# Reading a binder's interface on a hemerythrin family protein, one change at a time

The target is a hemerythrin family protein from Campylobacterales, and the sequence shown may be only one domain of it. Hemerythrins are best known as helical proteins that bind oxygen through a pair of iron atoms.

Target sequence: MLPVWKSRYSVNHTGLDAQHKELFRLAAQVYGLDASAATKARISSLMQAFYAYIKNHFSEEEEYMRIIGYPKLEEHRKQHQEITASLNKIIKQSQSLKEIRVSMRMVVKLWLVNHILEHDMQYERWRKKERHRKIQEADEEYEDI

The site lies mostly on helices, running from K40 to R77 and from Q81 to I100, with a short loop at S94, Q95 and S96. It mixes greasy residues (M47, Y51, L87, I91, L97, I100) with charged ones (K40, K55, E62, E74, R77, K92), so a binder has to satisfy both.

The binder is a 63-residue miniprotein that meets this site with two helices. On helix 1, D13 and D23 form salt bridges with the target's K92 and R77, while Y30 lies against E62, R66, L73 and R77. On helix 2, I49, F52 and L56 supply most of the greasy contact, and R59 and E60 work near L97.

Starting binder sequence: GMTIEERIRQAKDKTGEASTEWDRKKRESYRYGSPRAAREAKRLQKEAIRYFALALQLREQAE

Predicted structure:
């Protein structure tokens, strides 16, 4: 069973939180596609939507990390590249929409959730520490005046 | 012309090519602060999304 989005997963950014919520929703739809009930049109449209959404999300998230000065941006980008490469490999190696459905379920379960829960939270934890550090520095400067 | 399976293979290949070049241009954009590389990366991202969608749409038609 896939985790559902929870408020503790927030990165305190309205746009990125909305994107993470939508990715959890899309992941649930991908993982919930039943082999006996899924039409080829449904598989195709859902995979297209998922790919487009995740590529756009990674781009905006990388830009956010660049703007806030996150020091491990390139390490985080490498994980985005690995996920994207896995998606591209699925369509390259698969010979049917049925195979794509099966492979996408695996990617969603193993990659997307771990990425959001573990790696995206790292840049938010860093941002909070950096903000607290700047507040403490300002207080120290005021006391020295 | 091209058979539907040949068109699918081409769309799959172009998806990978656009994704690889996208990554290269993103690295240039961040490393050197290049607005041109940033614009090209956005174009390549849209291209990768379009070819991924095309590969699936063609597969849907063939099945």
């Amino acid at each position: 069973m896939l985790p559902v989005w929870k408020s503790r997963y927030s990165v305190n950014h309205t746009g990125l939180d909305a994107q993470h919520k939508e990715l959890f929703r899309l992941a649930a739809q991908v993982y919930g596609l039943d082999a006996s009930a899924a039409t080829k049109a449904r598989i195709s449209s859902l995979m297209q939507a998922f790919y487009a959404y995740i590529k756009n999300h990674f781009s905006e998230e990388e830009e956010y990390m660049r703007i806030i000065g996150y020091p491990k941006l390139e390490e985080h980008r490498k994980q985005h590249q690995e996920i994207t490469a896995s998606l591209n490999k699925i369509i390259k190696q698969s010979q049917s929409l049925k195979e794509i459905r099966v492979s996408m379920r695996m990617v969603v379960k193993l990659w997307l959730v771990n990425h959001i829960l573990e790696h995206d939270m790292q840049y938010e934890r860093w941002r909070k520490k950096e903000r607290h550090r700047k507040i403490q520095e300002a207080d120290e400067e005021y006391e020295d005046i | 012309g091209m058979t539907i399976e040949e068109r699918i293979r081409q769309a799959k290949d172009k998806t990978g090519e656009a994704s690889t070049e996208w990554d290269r241009k993103k690295r240039e954009s961040y490393r050197y602060g290049s607005p041109r590389a940033a614009r090209e990366a956005k174009r390549l991202q849209k291209e990768a999304i379009r070819y991924f969608a095309l590969a699936l749409q063609l597969r849907e038609q063939a099945e």

The structures and the verdicts here all come from computer prediction; none is a laboratory measurement. Each variant is compared with the current lead, the best design so far.

1. What do S19->N + Y30->F do to the predicted interaction with the target? They tighten it, and the pair becomes the current lead. On helix 1, S19 hydrogen-bonds to the target's Y51 and N88; N19 keeps Y51 and reaches K55 in place of N88. F30 touches the same four residues as Y30. The tyrosine's hydroxyl made no hydrogen bond there, so losing it probably costs little, though the pair can't show which change helps.

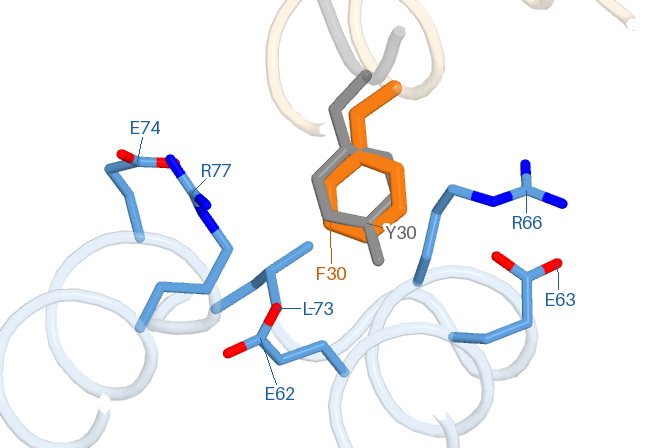
Y30->F beside the target's E62, R66, L73 and R77, with the old side chain in gray, the new one in orange and the target's residues in blue. Here and below, any dashes link polar atoms that lie close in one sampled model; the text goes by what most predictions agree on, which may be fewer bonds.

2. What does F52->I + L56->N do to the binder's expected affinity? It lowers it sharply, and the lead stays. In the lead, F52 lies on the target's Y51 and I91, and L56 covers M47, Q48, I91 and I100. The model finds no dependable placement for the variant, so there are no new contacts to compare. A likely factor is polar asparagine replacing leucine in a greasy area, but the smaller I52 may matter too.

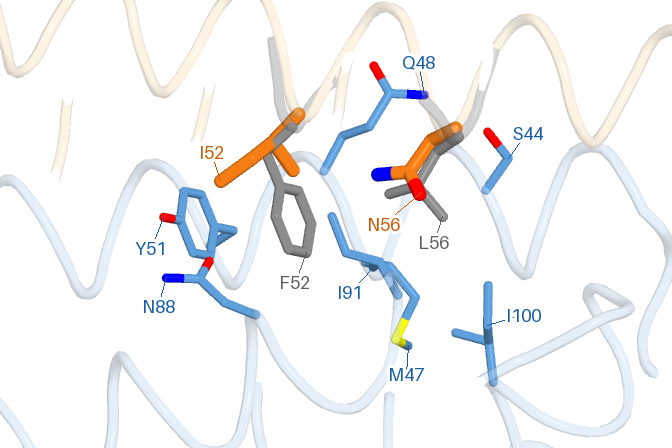
F52->I and L56->N, laid onto the earlier design's pose, near the target's M47, Y51, I91 and I100.

3. What consequence do I49->H + F52->V have for predicted binding? Binding becomes much weaker, so the lead is unchanged. I49 rests on the target's Y51, A52 and K55; H49 keeps only A52 and adds a hydrogen bond to the backbone of Q48. V52 still touches Y51 and I91. Farther off, D23 loses R77 and Q81. Swapping a greasy side chain for a polar one at 49 is a plausible cause, but V52 is also smaller than phenylalanine.

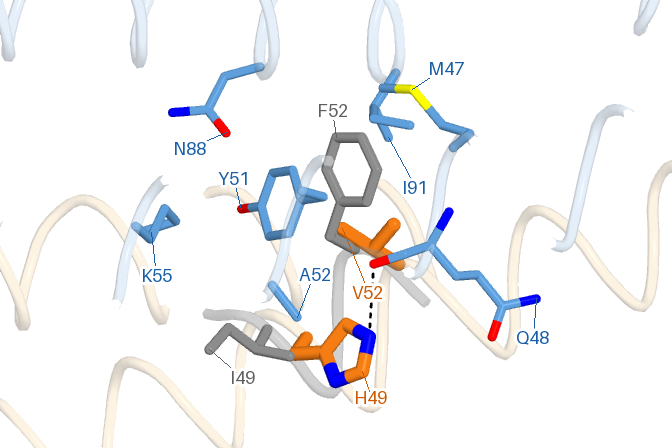
I49->H and F52->V near the target's Q48, Y51, A52, K55 and I91.

4. How do K12->T + D23->E change predicted binding? They boost it greatly, and this variant becomes the new lead. K12 hydrogen-bonds to the backbone of the target's I91 and S94; T12 gives that up but still touches I91 and K92. E23 keeps D23's salt bridge with R77 and hydrogen bond to Q81. Elsewhere, W22 and K26 now reach S59. Removing a positive charge beside K92 may help, though the two changes aren't separated.

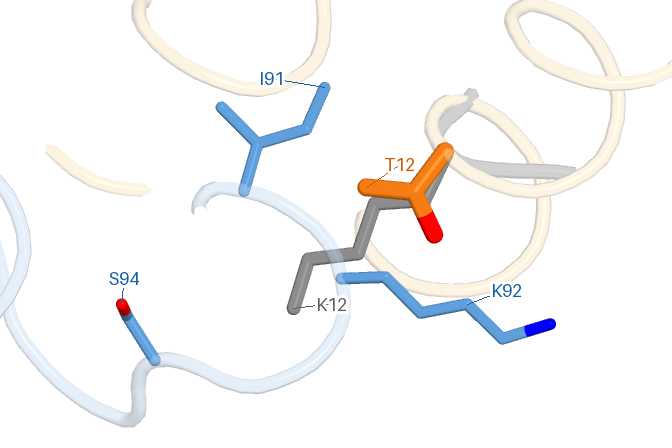
K12->T near the target's I91, K92 and S94.

5. Is predicted binding preserved with E23->Q + E63->Q? No, it is greatly reduced, and the lead stands. E23 pairs with the target's R77, while E63, in the loop after helix 2, touches S96 and L97 and hydrogen-bonds to the backbone of L97. The variant's placement is too uncertain to read contacts from. Glutamine is close in size to glutamate but uncharged, so it can't form the salt bridge with R77, which may be part of the loss.

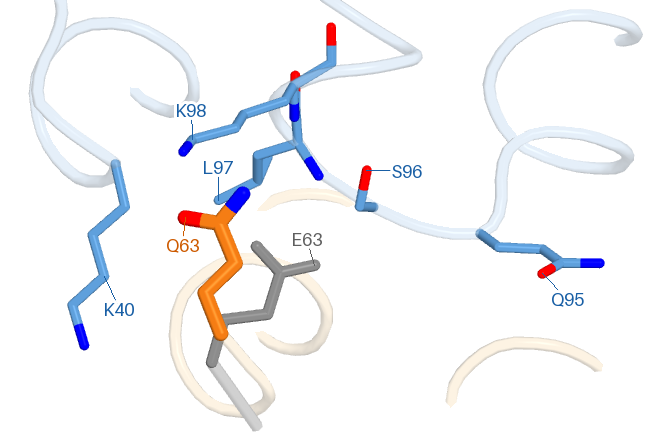
E63->Q, laid onto the earlier design's pose, near the target's K40, S96 and L97.

6. What do F52->Y + R59->N do to the modelled interaction? They loosen it, and the lead is kept. Y52 holds F52's contacts with the target's Y51, L87 and I91 and adds a hydrogen bond to the backbone of L87. R59 had hydrogen bonds to the backbone of S94 and Q95 and contacts along Q95, S96 and L97; N59 retains only L97. Asparagine is shorter than arginine, which probably explains that local loss.

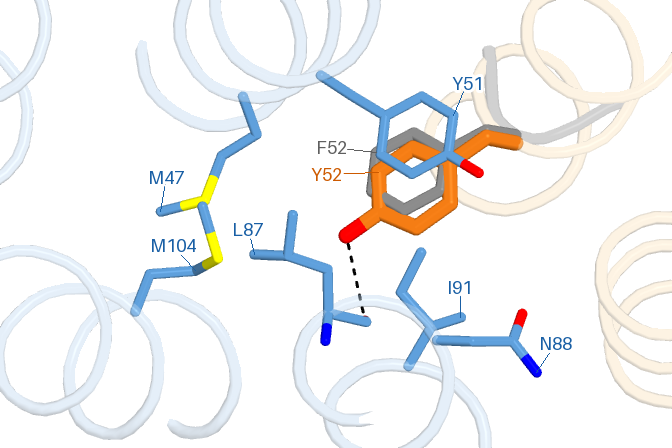
F52->Y near the target's Y51, L87 and I91.

7. What does K26->L + L56->K do to the binder's predicted affinity? It lowers it a great deal, leaving the lead in place. K26 forms a salt bridge with the target's E62 and bonds to the backbone of S59, while L56 sits on M47, Q48 and I100. The prediction gives no trustworthy arrangement for the variant. The swap takes a charge away from an acidic partner and puts one among greasy residues, and either could plausibly hurt.

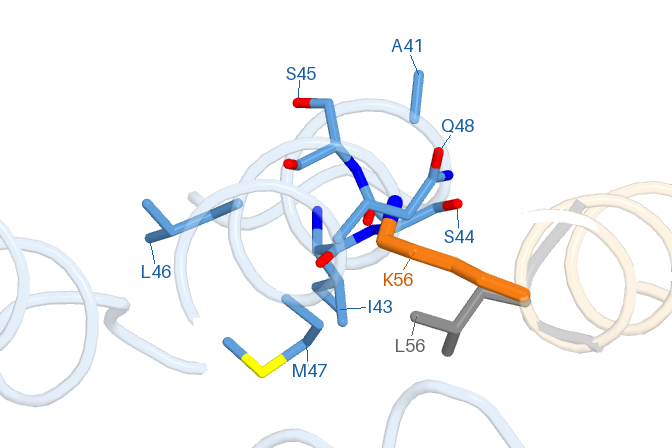
L56->K, laid onto the earlier design's pose, near the target's S44, M47 and Q48.

8. What consequence do L56->M + E60->R have for predicted binding? It becomes weaker, and the lead holds. M56 keeps L56's contacts with the target's M47, Q48 and I100, and its backbone gains a hydrogen bond to S44. E60 touches K40, A41, S44 and L97 and hydrogen-bonds to S44; R60 keeps only A41 and S44, without that bond. Arginine near K40 places like charges together, a reasonable suspect for the loss.

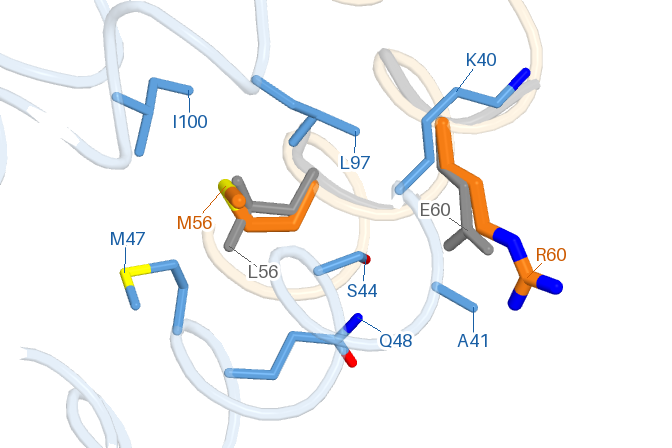
L56->M and E60->R near the target's K40, A41, S44, M47 and L97.

9. How do K26->L + Q45->W change predicted binding? They erode it badly, so the lead carries on. L26 loses K26's links to the target's S59 and E62 and makes only marginal contact with R77. W45 stays against K55 and touches N56, but exchanges Q45's hydrogen bonds to N56 and S59 for one to the backbone of K55. Leucine can't replace lysine's charge beside E62, which probably contributes.

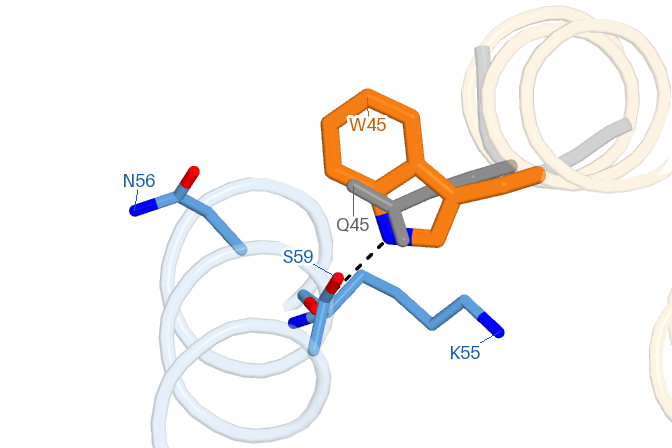
Q45->W near the target's K55, N56 and S59.

10. Is predicted binding preserved with T12->E + I49->Y? No, it falls steeply, and the lead remains. T12 touches the target's I91 and K92, and I49 sits on Y51, A52 and K55. The model can't place this variant reliably, so the contacts offer no explanation. Tyrosine is much bulkier than isoleucine and may not fit at 49, but the new acid at 12 can't be cleared.

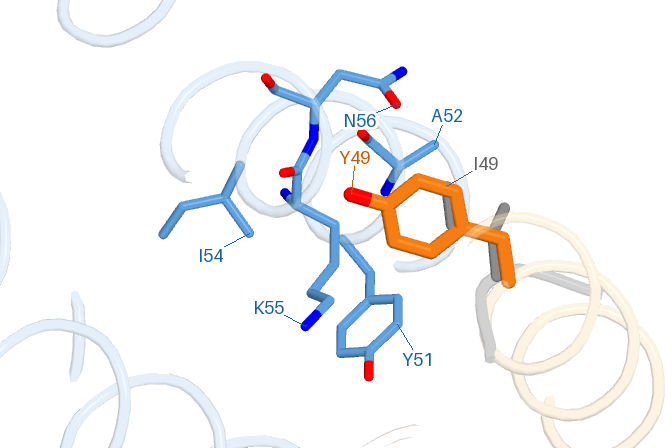
I49->Y, laid onto the earlier design's pose, near the target's Y51, A52 and K55.

11. What do R27->D + I49->F do to the modelled interaction? They loosen it severely, and the lead is retained. R27 only grazes the target's R77; D27 forms a salt bridge with it but also sits close to E74, another acid. F49 touches Q48 and A52, giving up I49's contacts with Y51 and K55. N19 also loses its bonds to Y51 and N88. The larger ring at 49 may be a poor fit, though D27's repulsion from E74 could share the blame.

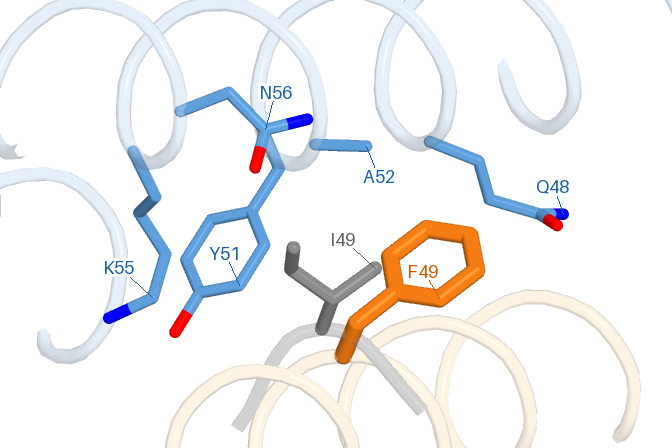
I49->F near the target's Q48, Y51, A52 and K55.

12. What does T12->F + E63->Q do to the binder's expected affinity? It cuts it heavily, and the lead stays put. T12 touches the target's I91 and K92, and E63 holds S96 and L97. No convincing arrangement emerges for the variant, so neither new side chain can be assessed from contacts. Phenylalanine is far larger than threonine, which might crowd the spot, but Q63 changes the charge at the same time.

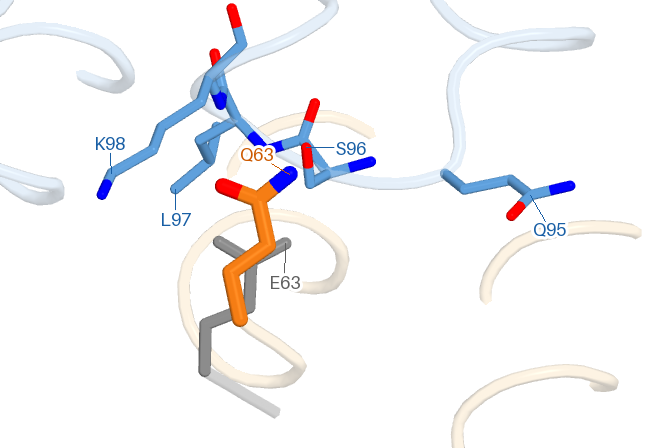
E63->Q, laid onto the earlier design's pose, near the target's Q95, S96 and L97.

13. What consequence do E23->M + F30->Y have for predicted binding? Binding becomes far weaker, and the lead is untouched. E23 forms a salt bridge with the target's R77 and a hydrogen bond to Q81; F30 lies on E62, R66, L73 and R77. The model is unsure where this variant sits. Methionine has no charge to offer R77, a likely part of the problem, while the effect of restoring tyrosine remains tangled with it.

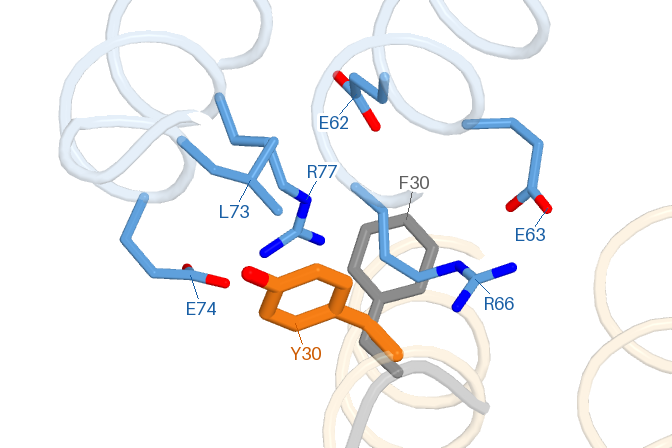
F30->Y, laid onto the earlier design's pose, near the target's E62, R66, L73 and R77.

14. How do A48->F + A53->G change predicted binding? They erode it strongly, and the lead persists. A48 comes only just within reach of the target's Y51, and A53 touches Q48. The variant has no dependable predicted placement, so the contacts don't settle the cause. Phenylalanine adds much bulk where alanine sat close to Y51, and glycine tends to loosen a helix; either might matter.

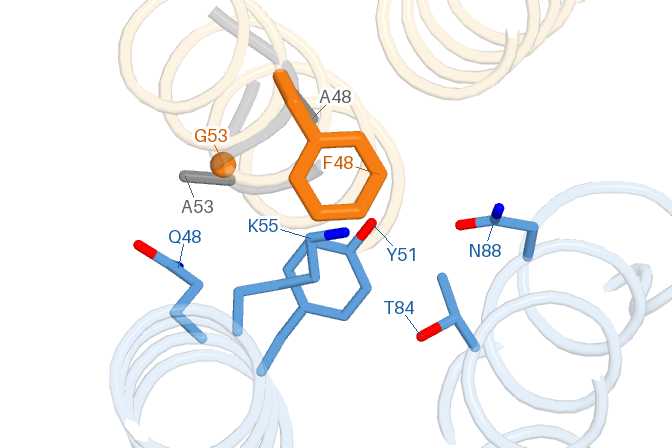
A48->F and A53->G, laid onto the earlier design's pose, near the target's Q48 and Y51.

15. Is predicted binding preserved with R27->Q + F52->Y? Yes, essentially, and with no gain the lead keeps its place. Q27 makes the same marginal contact with the target's R77 as R27 did. Y52 keeps Y51, L87 and I91, adds M47, and hydrogen-bonds to the backbone of L87. Tyrosine retains the aromatic ring, which probably explains why this spot accepts it.

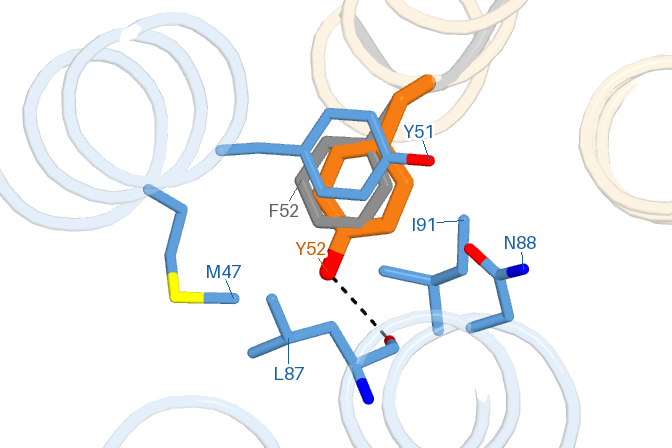
F52->Y near the target's M47, Y51, L87 and I91.

16. What do F30->Y + A53->K do to the modelled interaction? They loosen it markedly, and the lead is not replaced. Y30 touches only the target's R66, where F30 also covers E62, L73 and R77. K53 still touches Q48, as A53 did. K26 and Q45 lose their hydrogen bonds to S59. The added hydroxyl may suit this spot less well than a plain ring, but the long, charged lysine at 53 could also disturb the fit.

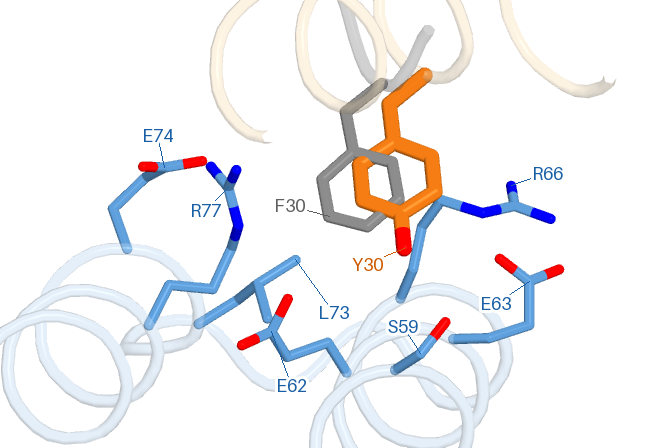
F30->Y near the target's E62, R66, L73 and R77.

17. What does Q45->Y + R59->M do to the binder's predicted affinity? It lowers it substantially, and the lead survives. Y45 stays on the target's K55 and N56 but loses the hydrogen bond to S59. M59 touches S96 and I100, without R59's hydrogen bonds to the backbone of S94 and Q95. Methionine's side chain can't make such bonds, a probable contributor, though Y45 changed too.

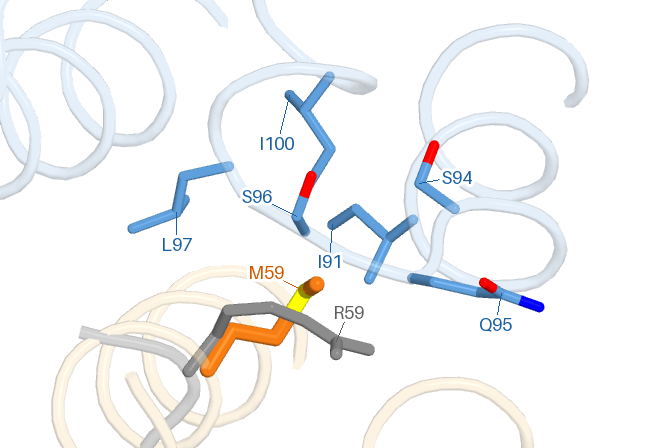
R59->M near the target's S94, Q95, S96, L97 and I100.

The best design overall is therefore the lead from the fourth variant, which carries S19->N, Y30->F, K12->T and D23->E. It is predicted to bind far better than the starting binder.

Final binder sequence: GMTIEERIRQATDKTGEANTEWERKKRESFRYGSPRAAREAKRLQKEAIRYFALALQLREQAE

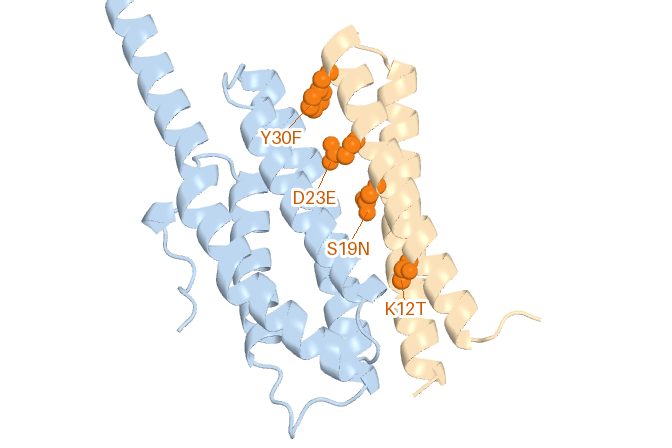
The whole final complex, with the target in pale blue, the binder in pale orange and the side chains that differ from the start as orange spheres.

What does this target want from a binder? On helix 1, the predictions favor an acid at 23 facing the target's R77, a lysine at 26 near E62, and a phenylalanine at 30 across E62, R66, L73 and R77. They also favor small, uncharged T12 beside K92 and a hydrogen-bonding N19 near Y51 and K55.

On helix 2, they favor a greasy core: isoleucine at 49, an aromatic ring at 52 and leucine at 56, set against M47, Y51, L87, I91 and I100. Phenylalanine and tyrosine both look workable at 52. Around this core, Q45 serves N56 and S59, R59 holds the loop's backbone, and E60 and E63 suit the stretch near K40 and L97.

The things to avoid are polar or ring-bearing replacements at 49, polar or charged ones at 56, neutral ones at 23, and a positive charge at 60. Large side chains at 12 or 48, and changes to A53, also look risky. Every variant changed two positions at once, so these are leanings rather than isolated effects, and only experiments can show whether any of these designs binds.